# Fitting a nanobody to the edge of a β-strand

A phenylalanine sits partway along a β-strand near the start of a bacterial DUF5619 domain-containing protein, offering a broad, water-repelling ring to a partner. That protein is the target here, and the binder is a nanobody. The structures below are computed, as is every gain or loss in binding, and none has been checked by experiment.

Target sequence: MKEIFVTVDGMALDFDTARDIARTLALKMNPHTDEMAWFNRRANQFSPSGIMCRFGDTPGWEQYGKTHGGQRKISVNSGEYVFIFT

Starting nanobody: QVQLQESGGGLVQAGGSLTLSCAVSGLTFSSYNYGWFRQAPGKEREFVAAILASGGITYYTDSVKGRFTISRDNAKNTVFLQMNSLKPEDTAVYYCAAWPPGRIIVIGDNIPDAYWGQGTQVTVSS

The two are predicted to dock like this:
């Protein structure tokens, strides 16, 4: 996967705003993109849920994105929010 | 006139270490963001590491985490990349880049309107 890092300074982000930023970038790169996975570090929540960690240091939501067509990993504010898109 | 000059490249055996330096002139060094990028033959340039002006925030591509460390010395107007545990896959021309501060910064394999150095070759033999 290609990695993109986004830093937003001078405002507090919530998950929905971070997701809108990430989605906007992903759509510019692939107009037919789909969101495959995400992680919200502050809330300790992720999608897809119910996937157990299987592989060393790779979280299950990230492994799912890699194996289901994920092309881009967009990390917002030092990985506070992470999104994987096609 | 802005100039970035990389140095410290060379030939090294796998498992070895190198330190790259990037001497910067013609801008307010402490207020800019800096990064290292690399390009292997026949491949696209890829992001390696960045250090932001604010807070000393650093980013690393997954393949170099725990092995490479970016740092800056405001007194010397110099950016460093410490490369440890080098692998043949790290063989590339390494480029230093500088870009202005902002409230929103997007870092991928390219940064629009960045200043770029000439590059320094790193070759890791097995």
């Amino acid at each position: 996967m290609k990695e993109i890092f986004v830093t937003v300074d001078g405002m507090a982000l919530d998950f929905d705003t971070a997701r809108d930023i990430a989605r906007t970038l992903a759509l510019k790169m692939n107009p037919h993109t789909d969101e495959m996975a995400w992680f919200n570090r502050r809330a300790n929540q992720f999608s897809p849920s119910g996937i157990m960690c299987r592989f060393g240091d790779t979280p299950g939501w990230e492994q799912y994105g890699k194996t289901h067509g994920g092309q881009r990993k967009i990390s917002v504010n030092s990985g506070e929010y992470v999104f994987i898109f096609t | 006139q802005v100039q970035l000059q990389e140095s410290g490249g060379g030939l090294v055996q796998a498992g070895g270490s190198l330190t790259l330096s990037c001497a910067v002139s013609g801008l307010t060094f402490s207020s800019y963001n800096y990064g290292w990028f690399r390009q292997a033959p026949g491949k696209e340039r890829e992001f390696v590491a960045a250090i932001l002006a604010s807070g000393g925030i650093t980013y690393y591509t997954d393949s170099v985490k725990g092995r490479f460390t970016i740092s800056r010395d405001n007194a010397k107007n110099t950016v460093f990349l410490q490369m440890n545990s080098l692998k043949p896959e790290d063989t590339a021309v390494y480029y230093c880049a500088a870009w202005p501060p902002g409230r929103i910064i997007v870092i991928g394999d390219n940064i629009p309107d960045a200043y770029w150095g000439q590059g320094t070759q790193v070759t890791v033999s097995s």

Residues are numbered sequentially along each chain, without an antibody numbering scheme. The phenylalanine is the target's F5, and the nanobody's CDR3 loop runs beside it like an extra strand. Binder residues R103, I105 and I107 form backbone hydrogen bonds with target D9, T7 and F5, respectively, while framework residue F47 and CDR2 residue Y59 lean against the ring.

Each round makes a few swaps in the best design so far, called the parent.

## The CDR3 strand and its CDR2 neighbors

Round 1 combines Y59L, I104N and V106S, and the result is a far poorer predicted binder. In the parent, Y59 touches target F5 and S78 and hydrogen-bonds to T7. Binder I104 rests on target V8, and V106 meets target V6 and L25. The variant cannot be placed reliably, so its contacts are unknown. Polar side chains plausibly suit that greasy patch badly, though the lost ring at 59 may also matter.

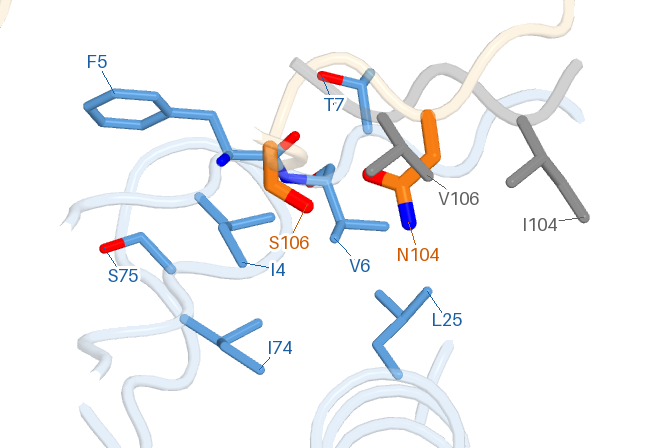
V106S and I104N are overlaid on the parent's pose near target V6, T7 and L25, with old side chains gray, new ones orange and target residues blue. The close-ups each come from a single predicted structure, whose polar contacts are dashed; only those that persist from model to model count as bonds in the text.

Round 2 tries Y59F, I105Y and G108K, which together underperform badly in silico. Position 59 loses the hydroxyl that can bond to target T7, the strand-pairing residue at 105 becomes aromatic, and a glycine that grazes target E3 becomes a long lysine. No dependable complex emerges to show which change is responsible.

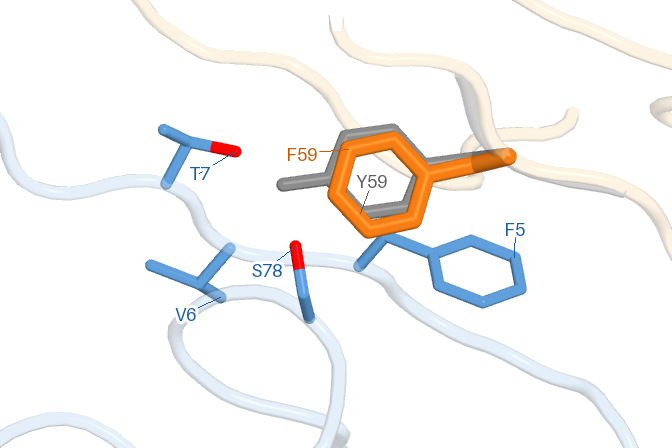
Y59F is shown on the parent's pose beside target F5, T7 and S78.

In round 3, I104R, I105M and I107N are predicted to weaken binding greatly. Arginine puts a charge where isoleucine meets target V8. The other swaps keep the backbone atoms that pair with target T7 and F5, but give up β-branching, the fork near the backbone that favors an extended strand. The variant's placement is uncertain, and either effect could contribute.

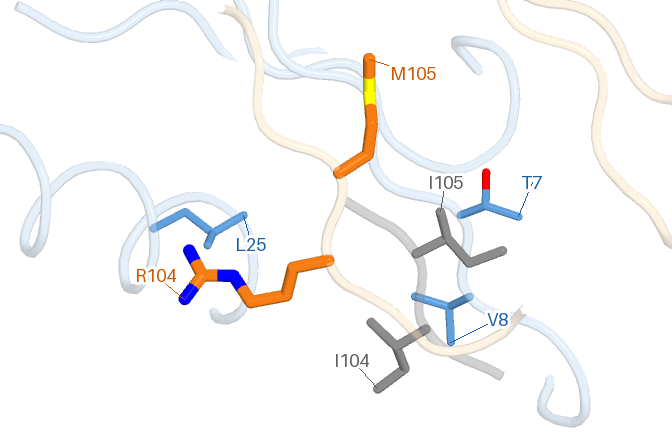
I104R and I105M are laid onto the parent's pose near target T7, V8 and L25.

Round 4 pairs I104Y with D109E and yields a much poorer predicted binder, with no clear binding arrangement. Tyrosine may be too bulky for the spot against target V8. Glutamate keeps the charge that binder D109 uses in a salt bridge with target K2, but holds it one carbon farther out.

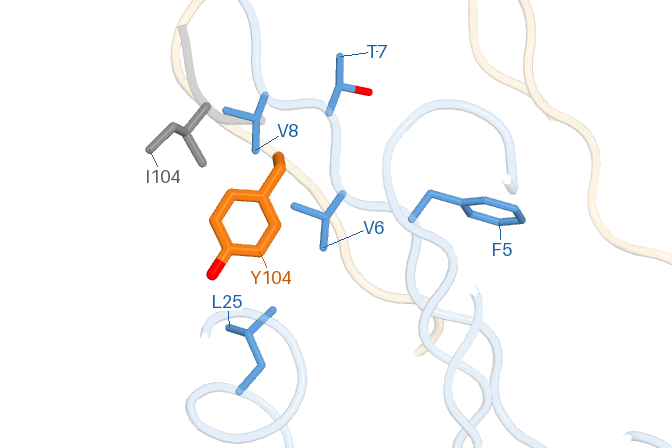
I104Y appears on the parent's pose with target V6, V8 and L25.

Round 5 brings L52I, Y59F and D109N, and it underperforms in silico by a wide margin. These look like mild swaps, yet they reshape the CDR2 side chain lying against target T7, remove the hydroxyl at 59 and neutralize the partner of target K2. With no trustworthy structure, the missing charge is only one candidate explanation. The starting design is still the parent.

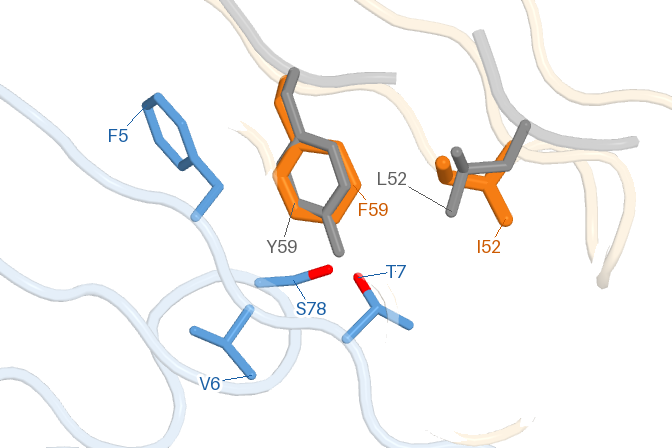
Y59F and L52I are shown with target F5, T7 and S78.

## The flanks of the paired strand

Round 6 combines W99F and G108A, and the result is a better predicted binder. Where glycine only brushes target E3, alanine settles against target I4, and neighboring binder I107 gains a packing contact with F5. Position 99, also in CDR3, has no lasting contact before or after. A methyl group could both fill a small gap and stiffen the loop, although W99F may help indirectly. Both swaps enter the parent.

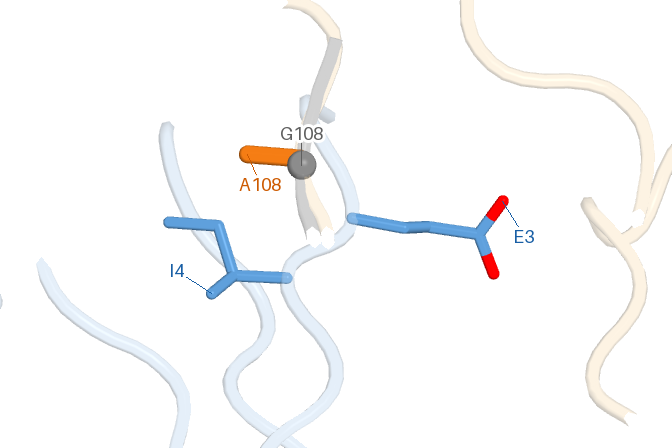
G108A is shown beside target E3 and I4.

Round 7 tries I57Y, I104S and A108Y, which are predicted to weaken binding sharply. Serine offers target V8 little nonpolar surface, while large rings replace the methyl against target I4 and a CDR2 side chain that skims target S78. The new contacts are unresolved, but lost packing and crowding are both plausible.

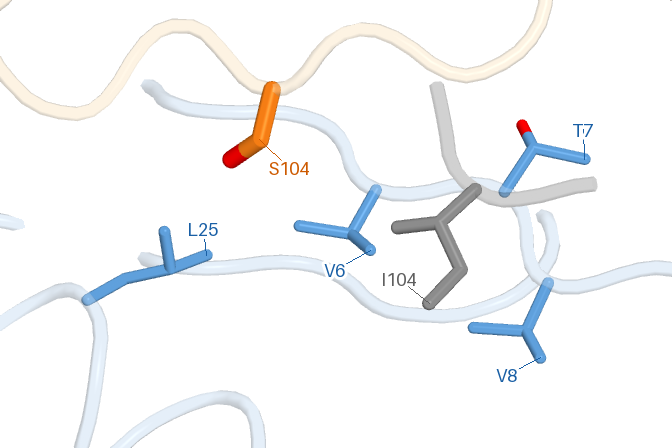
I104S is overlaid on the parent's pose near target V6, V8 and L25.

With Y59R, I104V and I107R, round 8 heavily underperforms the parent in silico. Binder Y59 and I107 both lie against target F5, so the swaps would bring flexible, charged groups around its ring. Valine also shortens the reach toward target V8. These are inferences from the parent, since the variant finds no convincing position.

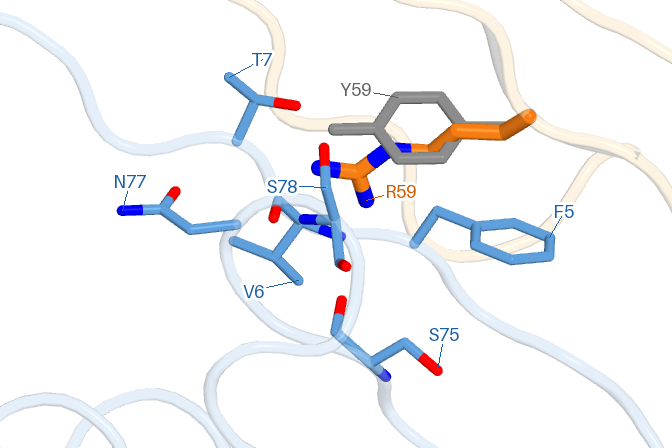
Y59R is drawn on the parent's pose with target F5, T7 and S78.

Round 9 brings I57T, G102K and I105T, and it outperforms the parent in silico. T57 still only skims target S78, while K102 makes a glancing contact with target D9 that glycine lacked. T105 keeps the backbone bond to target T7, and binder Y59 gains a hydrogen bond to S78. Threonine is β-branched like isoleucine, so it may preserve the strand, and lysine may suit the acidic D9. No swap can be credited alone, and all three carry forward.

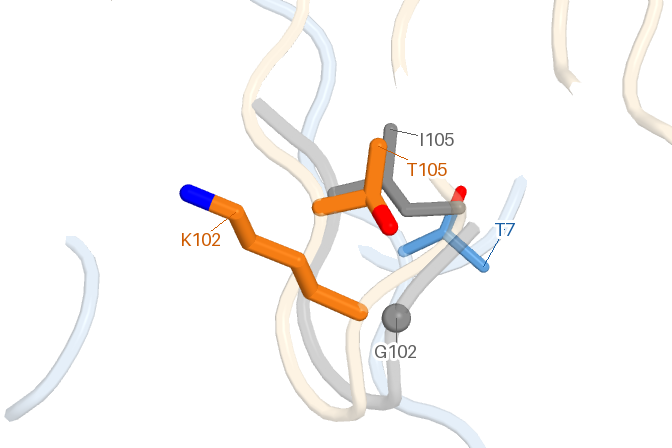
I105T and G102K are shown with target T7.

## Along the strand, from the target's lysine to its aspartate

In round 10, I104N, T105S and D109G make a far poorer predicted binder. They remove the hydrophobic partner of target V8, the branch on the residue paired with T7, and the charge facing K2. With so much altered and no reliable placement, the causes cannot be separated.

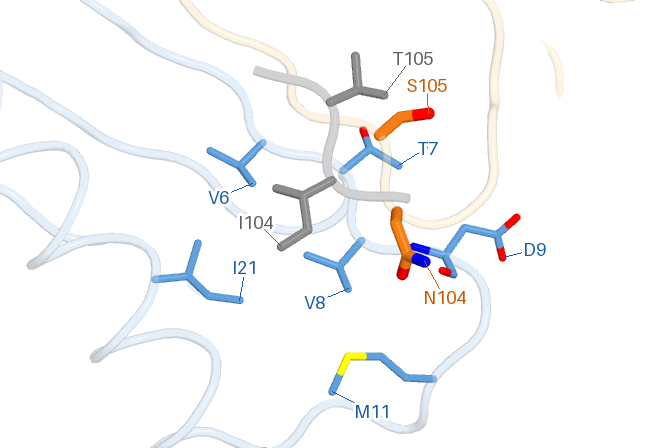
I104N and T105S appear near target T7, V8 and D9.

Round 11 combines T105S, A108I and D109E, and predicted binding weakens greatly. Serine may hold the backbone less firmly opposite target T7, isoleucine may overfill alanine's place on target I4, and glutamate may misalign the bridge to K2. The modelled complex is too uncertain to decide among them.

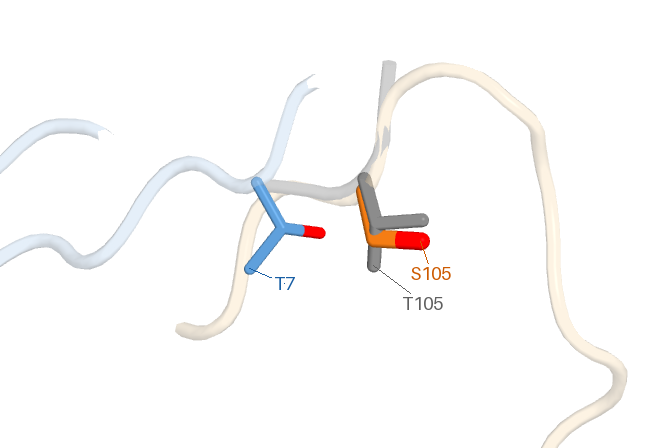
T105S is shown opposite target T7.

Round 12 tries L52R, I104L and A108K, a set that strongly underperforms in silico and has no well-defined fit. Long, charged side chains replace nonpolar ones against target T7 and I4. Leucine keeps the greasy character facing target V8 but changes its shape, and its own effect is hidden by the accompanying swaps.

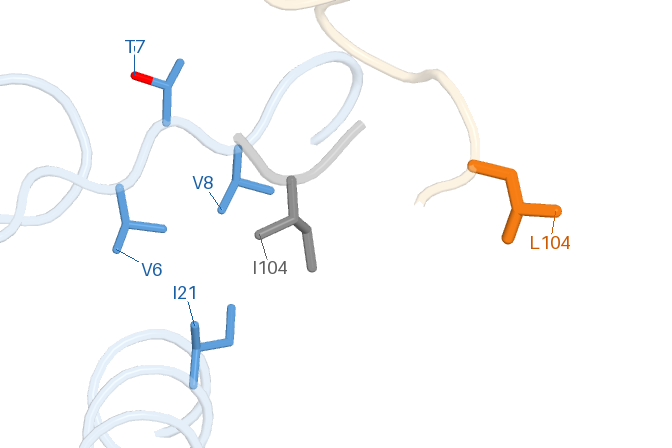
I104L is laid onto the parent's pose near target V6, V8 and I21.

The swaps in round 13 are L52N, Y59F and T105D, giving a much poorer predicted binder. All three positions meet target T7 in the parent: L52 through packing, Y59 through a hydrogen bond and T105 through its backbone. Aspartate is a poor strand former, which could contribute, but the variant's contacts cannot be established.

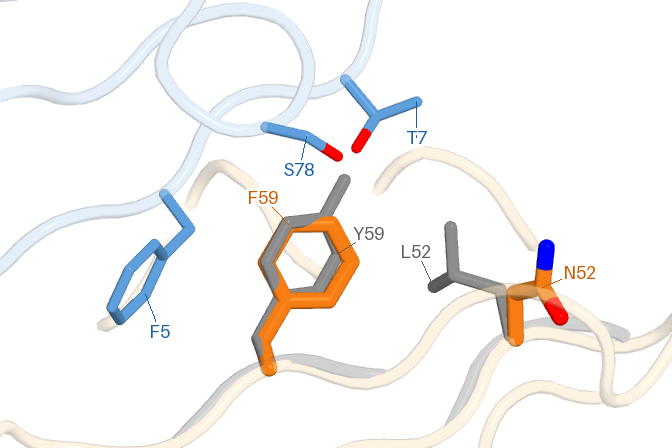
Y59F and L52N are overlaid on the parent's pose beside target F5, T7 and S78.

In round 14, T57R, K102D and I107V are predicted to weaken binding by a large margin. Here the new contacts can be read. R57 lies against target T7, and binder Y59 loses its hydrogen bond to target S78. D102 stays at the fringe of target D9, now with the same charge. V107 keeps its backbone bond to target F5 but no longer packs against it. This suggests that strand pairing needs support from side chains, though the swaps' separate costs are unknown.

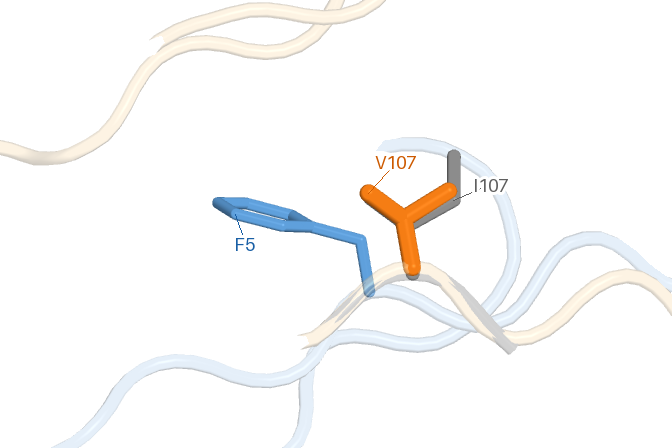
I107V is shown next to target F5.

Round 15 pairs T105W with I107T and underperforms severely in silico. Both positions pair with the target's backbone, at T7 and F5. Tryptophan trades a compact branch for a large ring, while threonine keeps the branch at 107 but offers F5 less hydrocarbon. Either might explain why no credible complex is found.

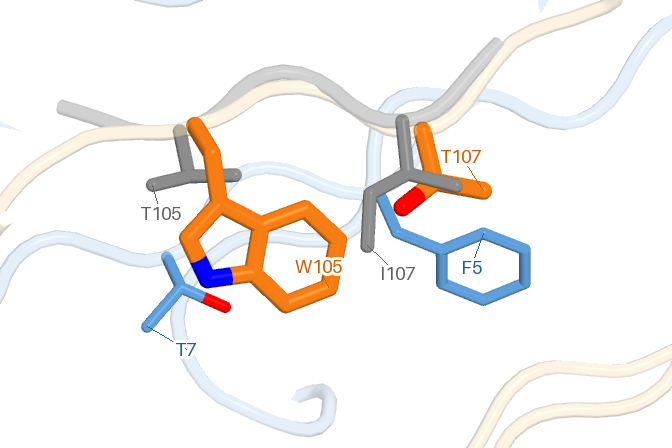
T105W and I107T appear with target F5 and T7.

Round 16 brings T105S, V106E and D109N, and the variant is a far poorer predicted binder. Its placement is unclear, but in the parent's arrangement glutamate would face target L25, where burying a charge should be costly. The branch opposite target T7 and the charge that pairs with K2 also disappear.

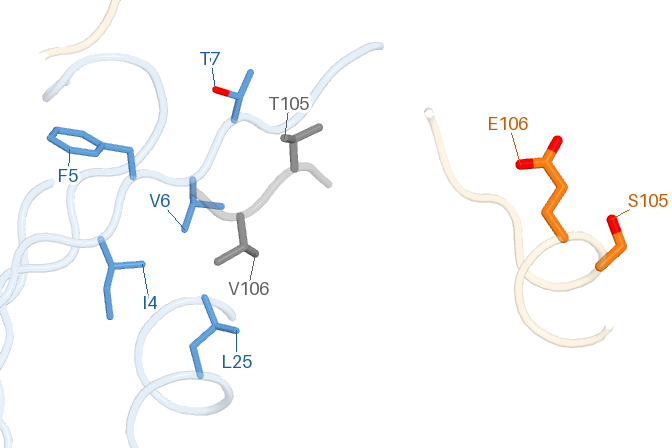
V106E and T105S are drawn on the parent's pose near target V6, T7 and L25.

With A108L and D109Q, round 17 is predicted to weaken binding substantially. Leucine needs more room than alanine beside target I4, and neutral glutamine cannot form a salt bridge with target K2. Both are reasonable suspects, with no firm structure to test them against. The round 9 design remains the parent.

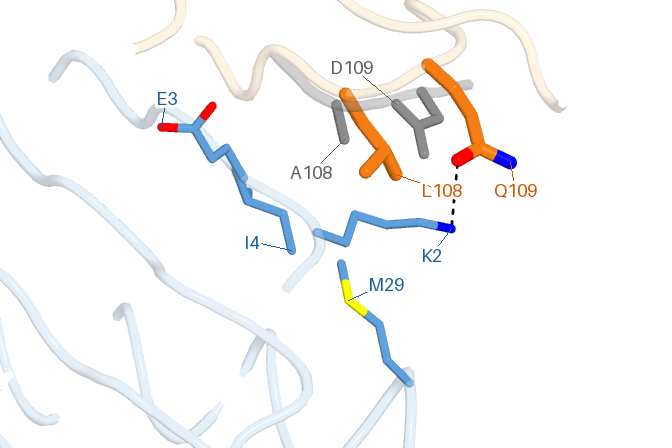
A108L and D109Q are shown with target K2, E3, I4 and M29.

## CDR2 and the target's acidic loop residue

Round 18 combines S54K, Y59F and P100E, which are predicted to strengthen binding. Serine at 54 has no steady partner, whereas lysine forms a salt bridge with target D9. F59 gives up tyrosine's hydrogen bonds to target T7 and S78 and rests against F5 and T7, while binder L52 loses its T7 contact. Position 100 in CDR3 has no persistent contact either way.

The new charge pair may outweigh those losses, although no variant isolates it. Y59F also appears in rounds 2, 5 and 13, a reminder that a poor combination does not condemn each of its members. All three swaps join the parent.

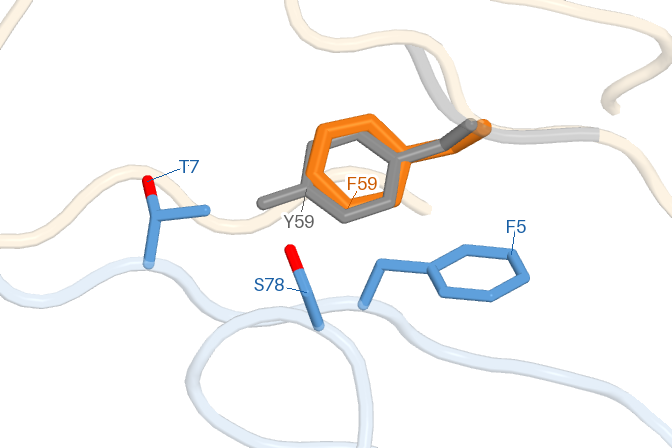
Y59F is shown beside target F5, T7 and S78.

Round 19 tries K54I and T105G, producing a much poorer predicted binder that cannot be positioned with confidence. Isoleucine cannot keep the salt bridge to target D9, and flexible glycine probably loosens the backbone that pairs with target T7. The parent stays as it is.

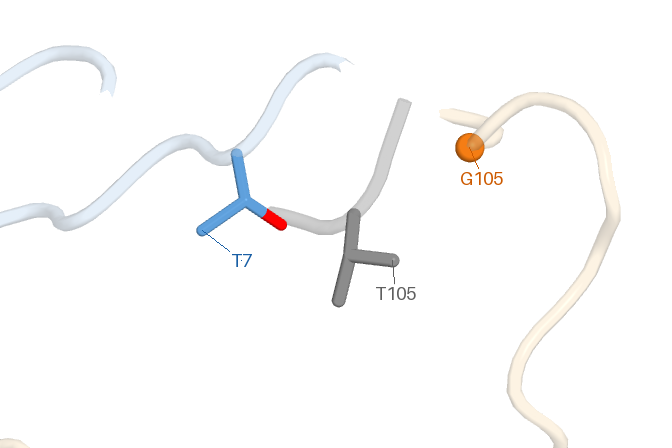
T105G is overlaid on the parent's pose opposite target T7.

## The whole interface

The best design is the one from round 18, a far better predicted binder than the start. It carries S54K, I57T, Y59F, W99F, P100E, G102K, I105T and G108A.

Final nanobody: QVQLQESGGGLVQAGGSLTLSCAVSGLTFSSYNYGWFRQAPGKEREFVAAILAKGGTTFYTDSVKGRFTISRDNAKNTVFLQMNSLKPEDTAVYYCAAFEPKRITVIADNIPDAYWGQGTQVTVSS

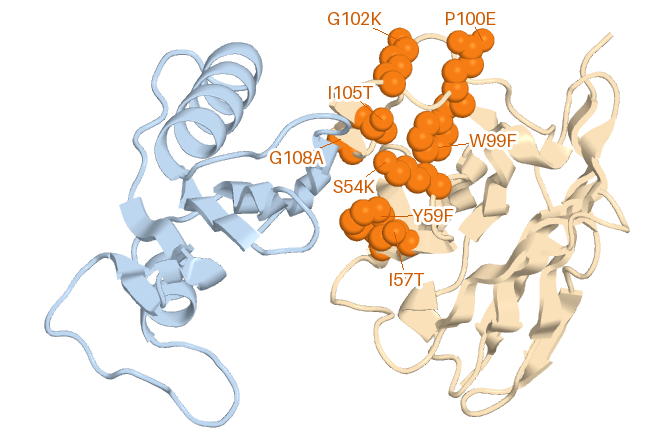
The final complex is shown with the target pale blue, the binder pale orange and side chains that differ from the start as orange spheres.

For this target, the predictions favor a CDR3 that pairs backbone to backbone with D9, T7 and F5 through binder positions 103, 105 and 107. Because swaps always come in groups, the side-chain preferences are inferences. Position 105 appears to want a β-branched residue, threonine or isoleucine. Hydrophobic residues belong around it: isoleucine at 104 for target V8, valine at 106 for target L25, isoleucine at 107 for target F5, and a small alanine at 108 for target I4. Aromatic rings at binder positions 47 and 59 add to the cover over F5, and the hydroxyl at 59 seems optional.

Around that core, the favored design matches charges, with binder K54 facing target D9 and binder D109 facing target K2. In the framework, left unchanged throughout, T61 and D62 hydrogen-bond to target E3, and D62 bridges to target K73 despite the acidic E3 and E62 nearby on the target.

The predictions disfavor combinations that put polar or charged residues at 104, 106 or 107, bulk at 108, or a residue without a β-branch at 105. Even conservative replacements for I104, I107 and D109 turn up only in much poorer predicted binders, so the safer course is to keep those side chains and look for added contacts at the edges.